# Shaping a minibinder for the ribonuclease P protein

Let's begin with a tyrosine. It sits on a helix of our target, the protein component of ribonuclease P from Bacillota, and offers a partner both an aromatic ring to lean against and a hydroxyl for hydrogen bonding.

Here is the target: MTFIKGLRLNKEFAEVYNKGGSVVNRFLVLYYLPKDQEYTRVGFSVGKKFGNAVKRNRMKRILREICRLHMKQINKGFNCIIIARPRGAGENYQTIEKSFLKLADKARLLRKEMLDCEIPSDSGDPVLS

And here is our 64-residue starting binder: DDRLRRAIRAFRAAQQDIRATFREYERREGDRPDDEERERQFERLIERFTDALIDLVDALFDAQ

Computed backbone of the complex, before any changes:
Amino acid sequence: MTFIKGLRLNKEFAEVYNKGGSVVNRFLVLYYLPKDQEYTRVGFSVGKKFGNAVKRNRMKRILREICRLHMKQINKGFNCIIIARPRGAGENYQTIEKSFLKLADKARLLRKEMLDCEIPSDSGDPVLS
Amino acid sequence: DDRLRRAIRAFRAAQQDIRATFREYERREGDRPDDEERERQFERLIERFTDALIDLVDALFDAQ
Repeated sequence: MTFIKGLRLNKEFAEVYNKGGSVVNRFLVLYYLPKDQEYTRVGFSVGKKFGNAVKRNRMKRILREICRLHMKQINKGFNCIIIARPRGAGENYQTIEKSFLKLADKARLLRKEMLDCEIPSDSGDPVLS
Repeated sequence: DDRLRRAIRAFRAAQQDIRATFREYERREGDRPDDEERERQFERLIERFTDALIDLVDALFDAQ
């Protein structure tokens, strides 16, 4: 049984934005909120500034696929929102994947055995408060 | 300098709107779906929040 699920309710999005922590890098913003649950829920946000509907839907699809392929490496017990910054428009899958993995590592969302592999550091990124 | 301060202020205002919306959902009890008007209101709120967030992040990166 998969333990990665989608955020479904506006209440869930509002809770994560209101109570969650956040990390940012060049292409993505990641909000995360610990939950006492045996799965992790992930939502995606790609605003109108990112581009037209085709570009926005493509980025959402890329982010969903990254989460699906890495679901065994993502810790359970979180509600998360991944936000695509407009400067990521036009970037390929591999670039967005690397950005996500760096960001998830910053948020401590990755399992410890994943950390035995080199995950590029993204020093110098600002912290939201 | 003024750009960063304005971005912080706008983002904090959007955060307050998110907090108010979350409190409203808590009062409704349960996980019942929103009607169409509430859905549109939430979409506009998230758009404003996302815009403010992106502007803040851009201003933070530009300030480094």

That tyrosine is Y17. The binder's first helix lies along the target helix that carries it, while the second runs past Y17 toward the target's basic K48, K49 and R85 and its C-terminal tail. Everything we say about binding is inferred from computed structures, and nothing is measured. We build each mutant on the best design so far, the incumbent, and compare the two.

## F11T/E39P/E47W

We start with F11T/E39P/E47W, which is predicted to diminish binding sharply. In the incumbent, F11 on the first helix grazes target Y31. On the second, E39 hydrogen-bonds to target N10 and E47 forms a salt bridge with target K48. The mutant cannot be placed reliably, so we can only suspect the lost charges or a proline disturbing the helix.

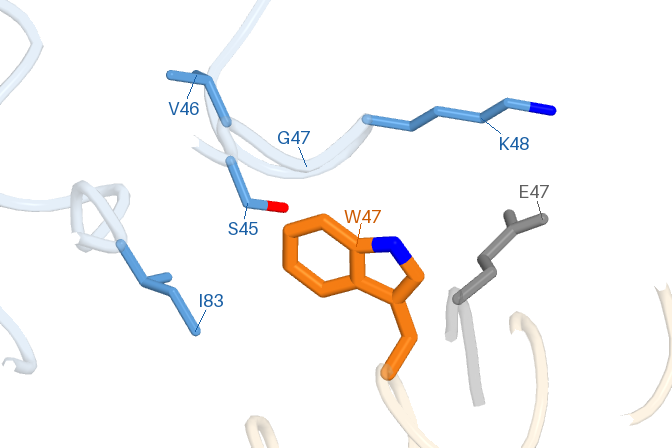
E47W near target K48 and I83, with the old side chain gray, the new one orange and target residues blue. Dashes in these pictures mark polar contacts in a single prediction; the text counts only contacts that most of the models share.

## E47D/D58E/L60V

E47D/D58E/L60V greatly diminishes predicted binding. On the second helix, the shorter D47 lets go of target K48, and V60 loses target P126. The longer E58 pairs with target R87 as well as R85, but the whole binder shifts. Preserving charge and hydrophobicity is apparently not enough when reach changes.

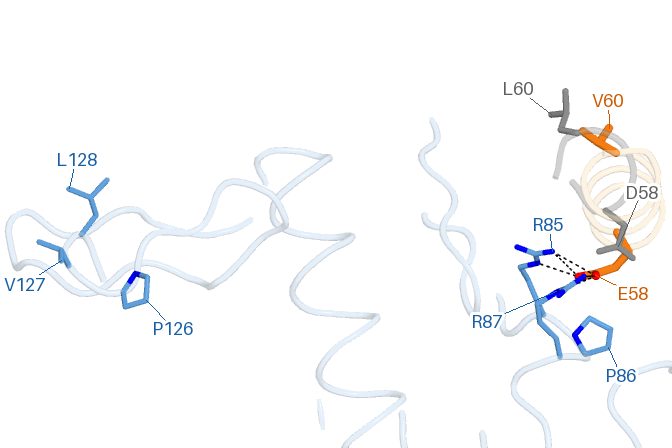
D58E and L60V with target R85, R87 and P126.

## V57I

Now take V57I: predicted binding is much diminished. Valine on the second helix nestles against target R85 and L128, whereas isoleucine meets target V24, and neighboring binder L56 loses L128 too. Perhaps even one extra carbon upsets the fit against the tail.

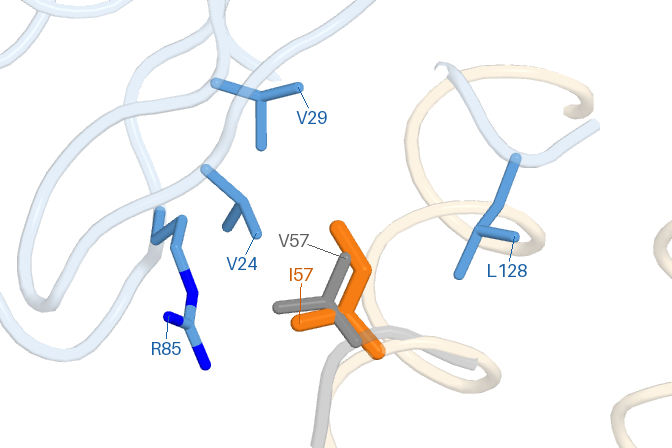
V57I among target V24, V29, R85 and L128.

## V57Y

What about V57Y? It is also predicted to diminish binding severely. The ring reaches V24 and V29 on the target's strands in place of R85 and L128, while binder L56 and L60 lose the tail. Both larger residues trade away the same partners, suggesting that this spot suits a compact side chain.

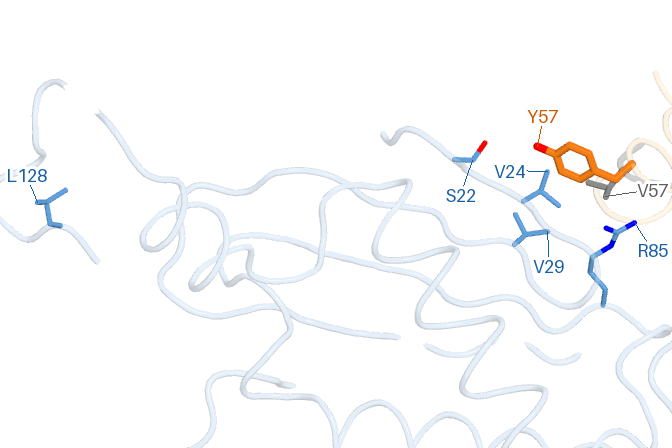
V57Y with target V24, V29, R85 and L128.

## Q64L

Q64L, at the binder's C terminus, is expected to diminish binding markedly. Glutamine hydrogen-bonds to the backbone of target G124. Leucine's side chain cannot, and it finds no lasting partner. Distant contacts with target N10, N18 and K49 also go, so the amide may help seat the binder.

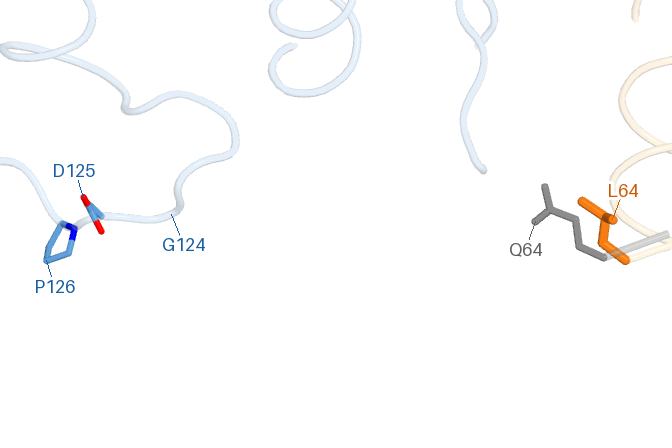
Q64L beside target G124, D125 and P126.

## E39D/F42I/D55E

With E39D/F42I/D55E, all on the second helix, modelled binding diminishes. D39 keeps the hydrogen bond to target N10, and E55 the salt bridge to target K49. I42, however, misses target F13, which phenylalanine reaches. Losing that aromatic pairing is a plausible cost, though this mutant does not isolate it.

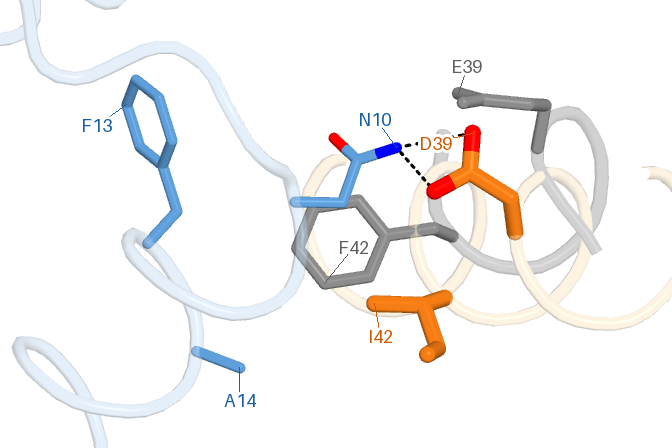
F42I and E39D with target N10, F13 and A14.

## F22W/Y25K/E26D

On the first helix, F22W/Y25K/E26D is predicted to diminish binding substantially. W22 keeps target A14 and E15 but exchanges N18 and K19 for K11. Binder Y25 rests against target N10 and K11, and E26 skims target K19; neither replacement holds a contact. A lysine may be unwelcome so near the target's own K11.

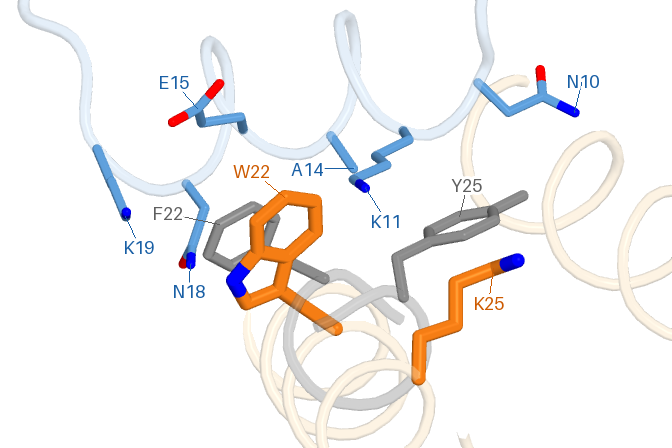
F22W and Y25K along target N10, K11, A14, E15, N18 and K19.

## L60Q

L60Q strongly diminishes computed binding. Late in the second helix, leucine lies against the nonpolar ring of target P126. Glutamine touches target V127 instead, and binder I54 and L56 lose target R85 and L128, respectively. This patch seems to prefer a hydrophobic partner, and one with more reach than the earlier valine.

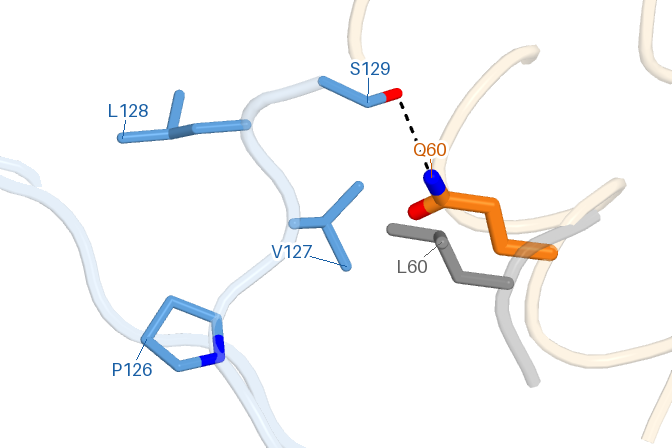
L60Q beside target P126, V127 and L128.

## I18F/F22Y/E39P

For I18F/F22Y/E39P, the prediction is greatly diminished binding. F18 retains isoleucine's target partners, A14, Y17 and N18, but Y22 loses target K19, and P39 cannot supply glutamate's hydrogen bond to target N10. Binder I46 also leaves Y17. Crowding by the new ring or strain from proline could be responsible.

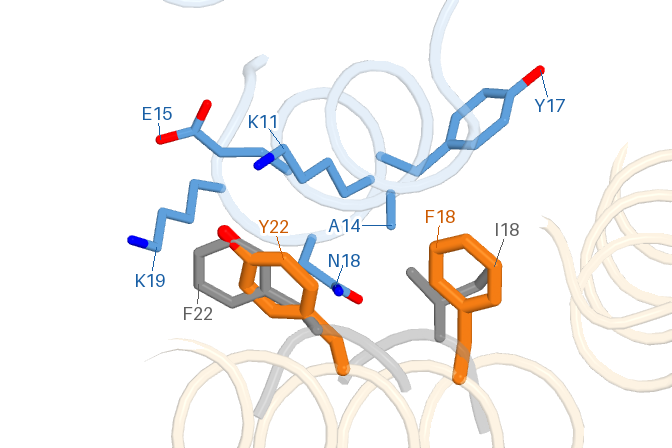
F22Y and I18F with target A14, E15, Y17, N18 and K19.

## E39D

On its own, E39D is predicted to diminish binding. Aspartate, a carbon shorter, only brushes target N10 where glutamate makes a hydrogen bond, and binder D34 loses its own bond to N10. Since D39 does make that bond in the earlier triple mutant, reach alone is probably not the explanation.

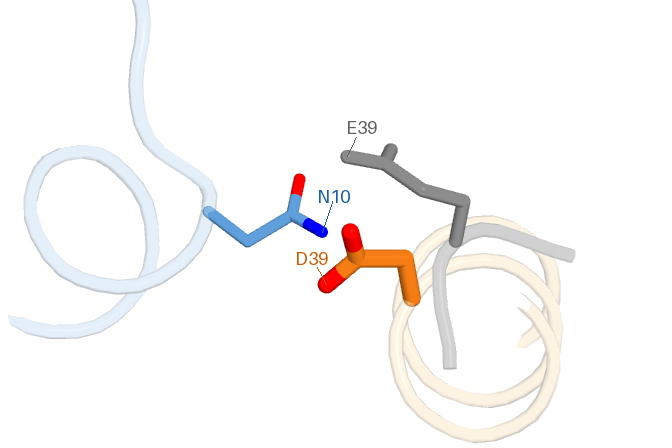
E39D next to target N10.

## I46E

I46E is predicted to boost binding. Isoleucine on the second helix offers target Y17 only a nonpolar surface. Glutamate still lies against the tyrosine and adds a hydrogen bond, so it probably satisfies both ring and hydroxyl. Elsewhere, binder F49 gains target Y31, while I54 loses target R85. This mutant replaces the starting design as our incumbent.

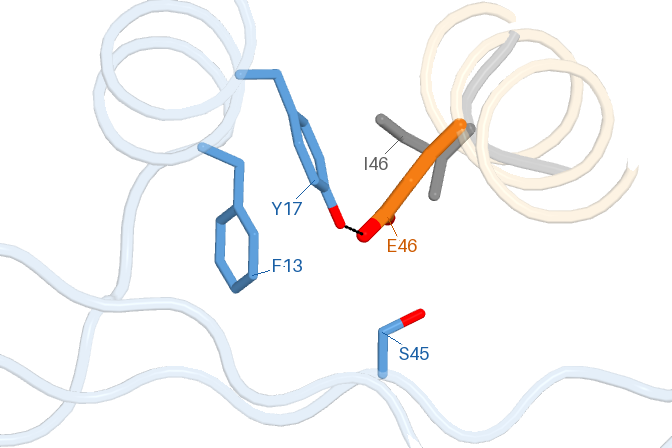
I46E with target F13, Y17 and S45.

## R23D

R23D leaves predicted binding essentially unchanged. Neither arginine nor aspartate at this first-helix position engages the target consistently, which may be why reversing the charge matters so little. We keep R23.

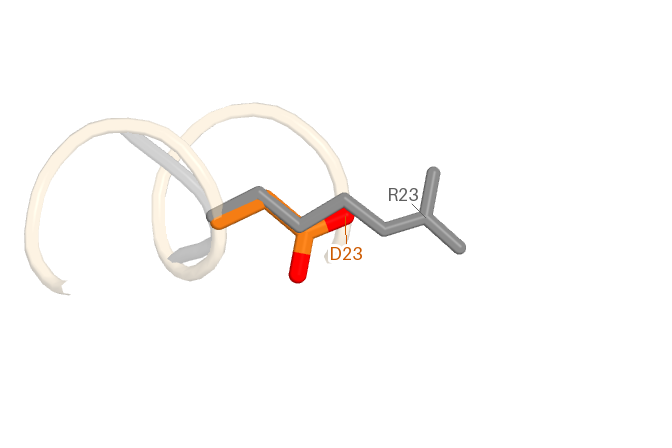
R23D, with no target residue close enough to be drawn.

## Y25H/E39D/E47D

Next, Y25H/E39D/E47D diminishes expected binding. The smaller ring of H25 keeps target K11 but loses N10. In this incumbent, E39 and E47 only graze target N10 and K48; D39 now hydrogen-bonds to N10, while D47 falls out of contact. The new bond apparently fails to offset the losses.

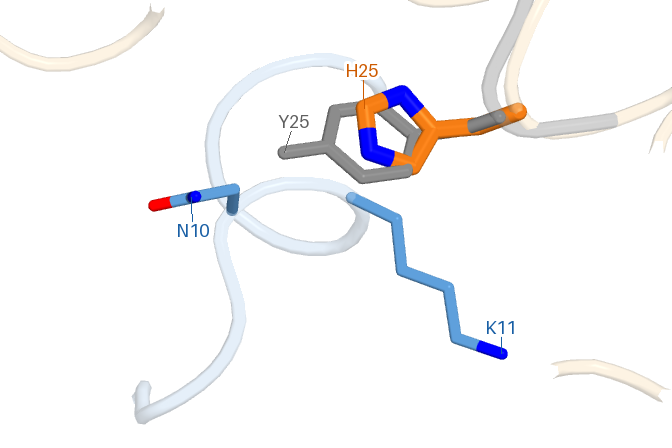
Y25H beside target N10 and K11.

## F11L/R19S/F22H

Make F11L/R19S/F22H, and modelled binding diminishes steeply. L11 loses a faint touch on target Y31, and little S19 hardly reaches target N18, where arginine rests. H22 abandons phenylalanine's partners to hydrogen-bond with the backbone of target L9 and N10. The binder shifts and its I18 leaves target Y17 and N18, so the new bonds may come at the expense of the original fit.

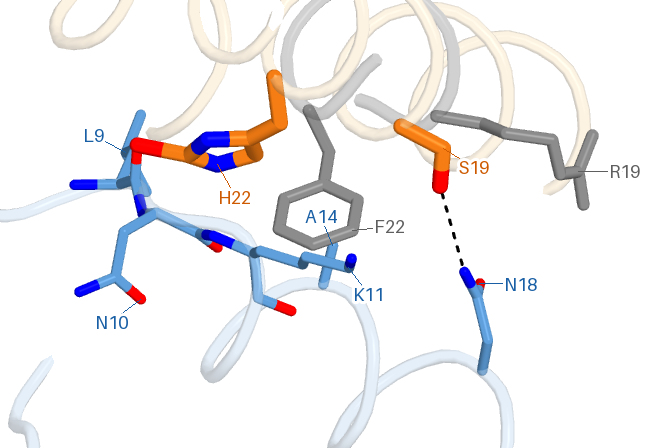
F22H and R19S with target L9, N10, K11 and N18, the old binder laid onto the new pose.

## Y25K/E39A/F61M

Y25K/E39A/F61M is predicted to diminish binding considerably. Binder F61 spreads across target V24, N25, R85, D125 and P126, and methionine keeps only N25. Binder K25 retains target K11 but loses N10, which A39, like glutamate, merely grazes. Removing the broad aromatic surfaces is the likely cost, although we cannot apportion it.

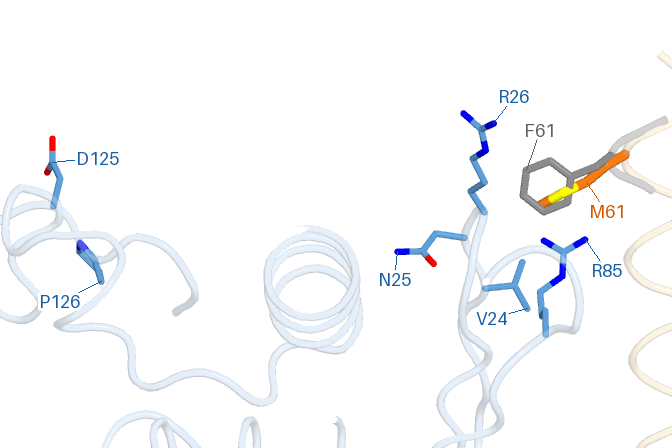
F61M among target V24, N25, R85, D125 and P126.

## E29G

E29G makes no appreciable difference to predicted binding. This position lies in the loop joining the binder's helices, and neither residue has a steady target partner. The loop seems to tolerate glycine's flexibility, but the incumbent stays.

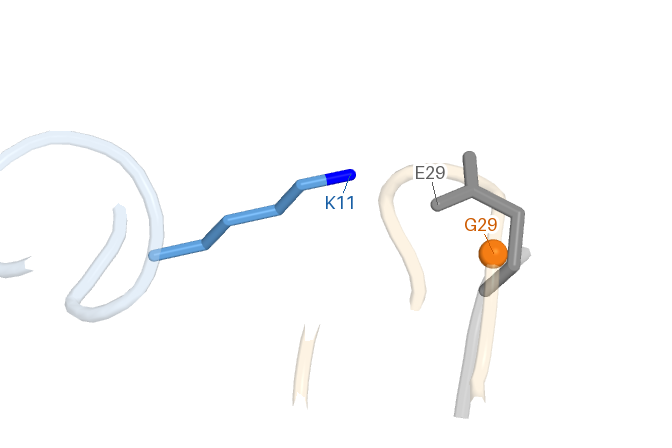
E29G near target K11.

## I18M/F22G/E29G

Together, I18M/F22G/E29G boost predicted binding. M18 keeps target Y17 and adds A14. G22 gives up phenylalanine's spread over target A14, E15, N18 and K19, only skimming A14 and N18, and G29 just brushes target K11. Meanwhile, binder M18 and R19 gain backbone hydrogen bonds with target N18, and E26 forms a salt bridge with target K19.

Why might losing a ring help? Glycine and a flexible methionine may let the helices settle closer. E29G is neutral alone, which points toward the other substitutions without separating them. All three pass into the new incumbent.

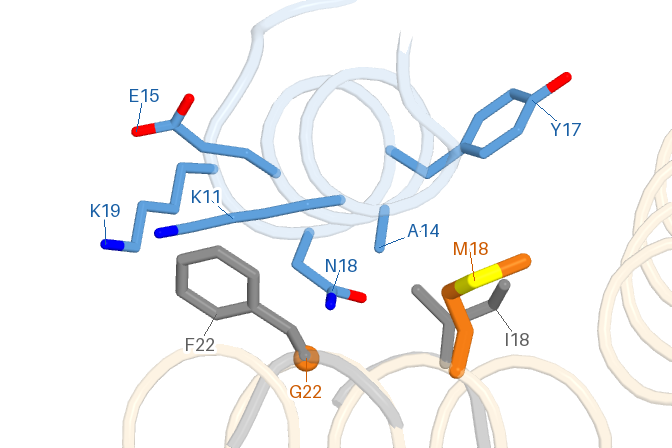
I18M and F22G with target A14, Y17, N18 and K19.

## L56Y

With L56Y, predicted binding holds about level. In this incumbent, L56 on the second helix has no lasting target contact. Tyrosine reaches target L128, and binder V57 picks up target V24. The contacts don't explain why these additions bring no gain, and we keep leucine.

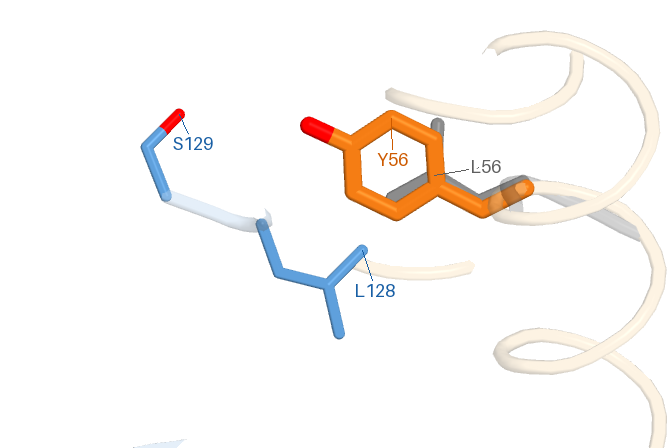
L56Y beside target L128 and S129.

## I18M/F22G/E29G/I46E

Our best design overall carries I18M/F22G/E29G/I46E. Together these substitutions are predicted to boost binding greatly over the start, and the interface is modelled with confidence.

Here is its sequence: DDRLRRAIRAFRAAQQDMRATGREYERRGGDRPDDEERERQFERLEERFTDALIDLVDALFDAQ

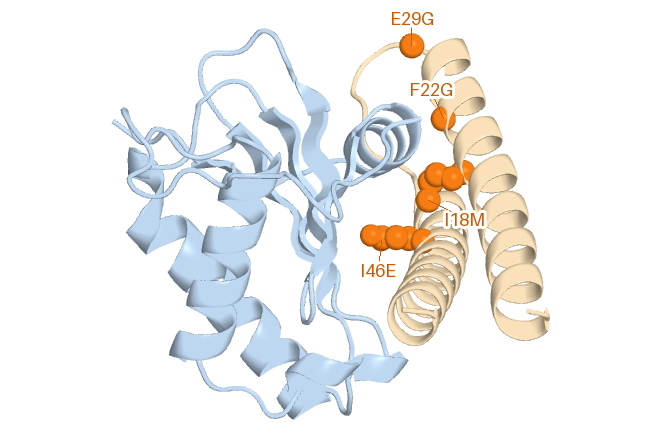
The whole complex, with the target pale blue, the binder pale orange and I18M/F22G/E29G/I46E as orange spheres.

So what does this target want? At its Y17, the predictions favor a partner that both packs and hydrogen-bonds: glutamate at binder position 46, supported by nonpolar M18 and F49. Along the same target helix, they favor flexible M18 combined with tiny G22, and designs that retain aromatic Y25 and F42 near target N10. The target's basic K11, K19, K49 and R85 are met by the binder's acidic E26, D31, D55 and D58, with D31 taking K11 and E26 taking K19.

Toward the binder's C terminus, the predictions favor compact V57, hydrophobic L60 and polar Q64, each tested alone, and more tentatively aromatic F61. They argue against adding bulk at 57 or shortening E39 and, from combined substitutions only, against proline at 39, lysine at 25 or replacing E47. Above all, they favor new contacts that leave the binder seated where it is.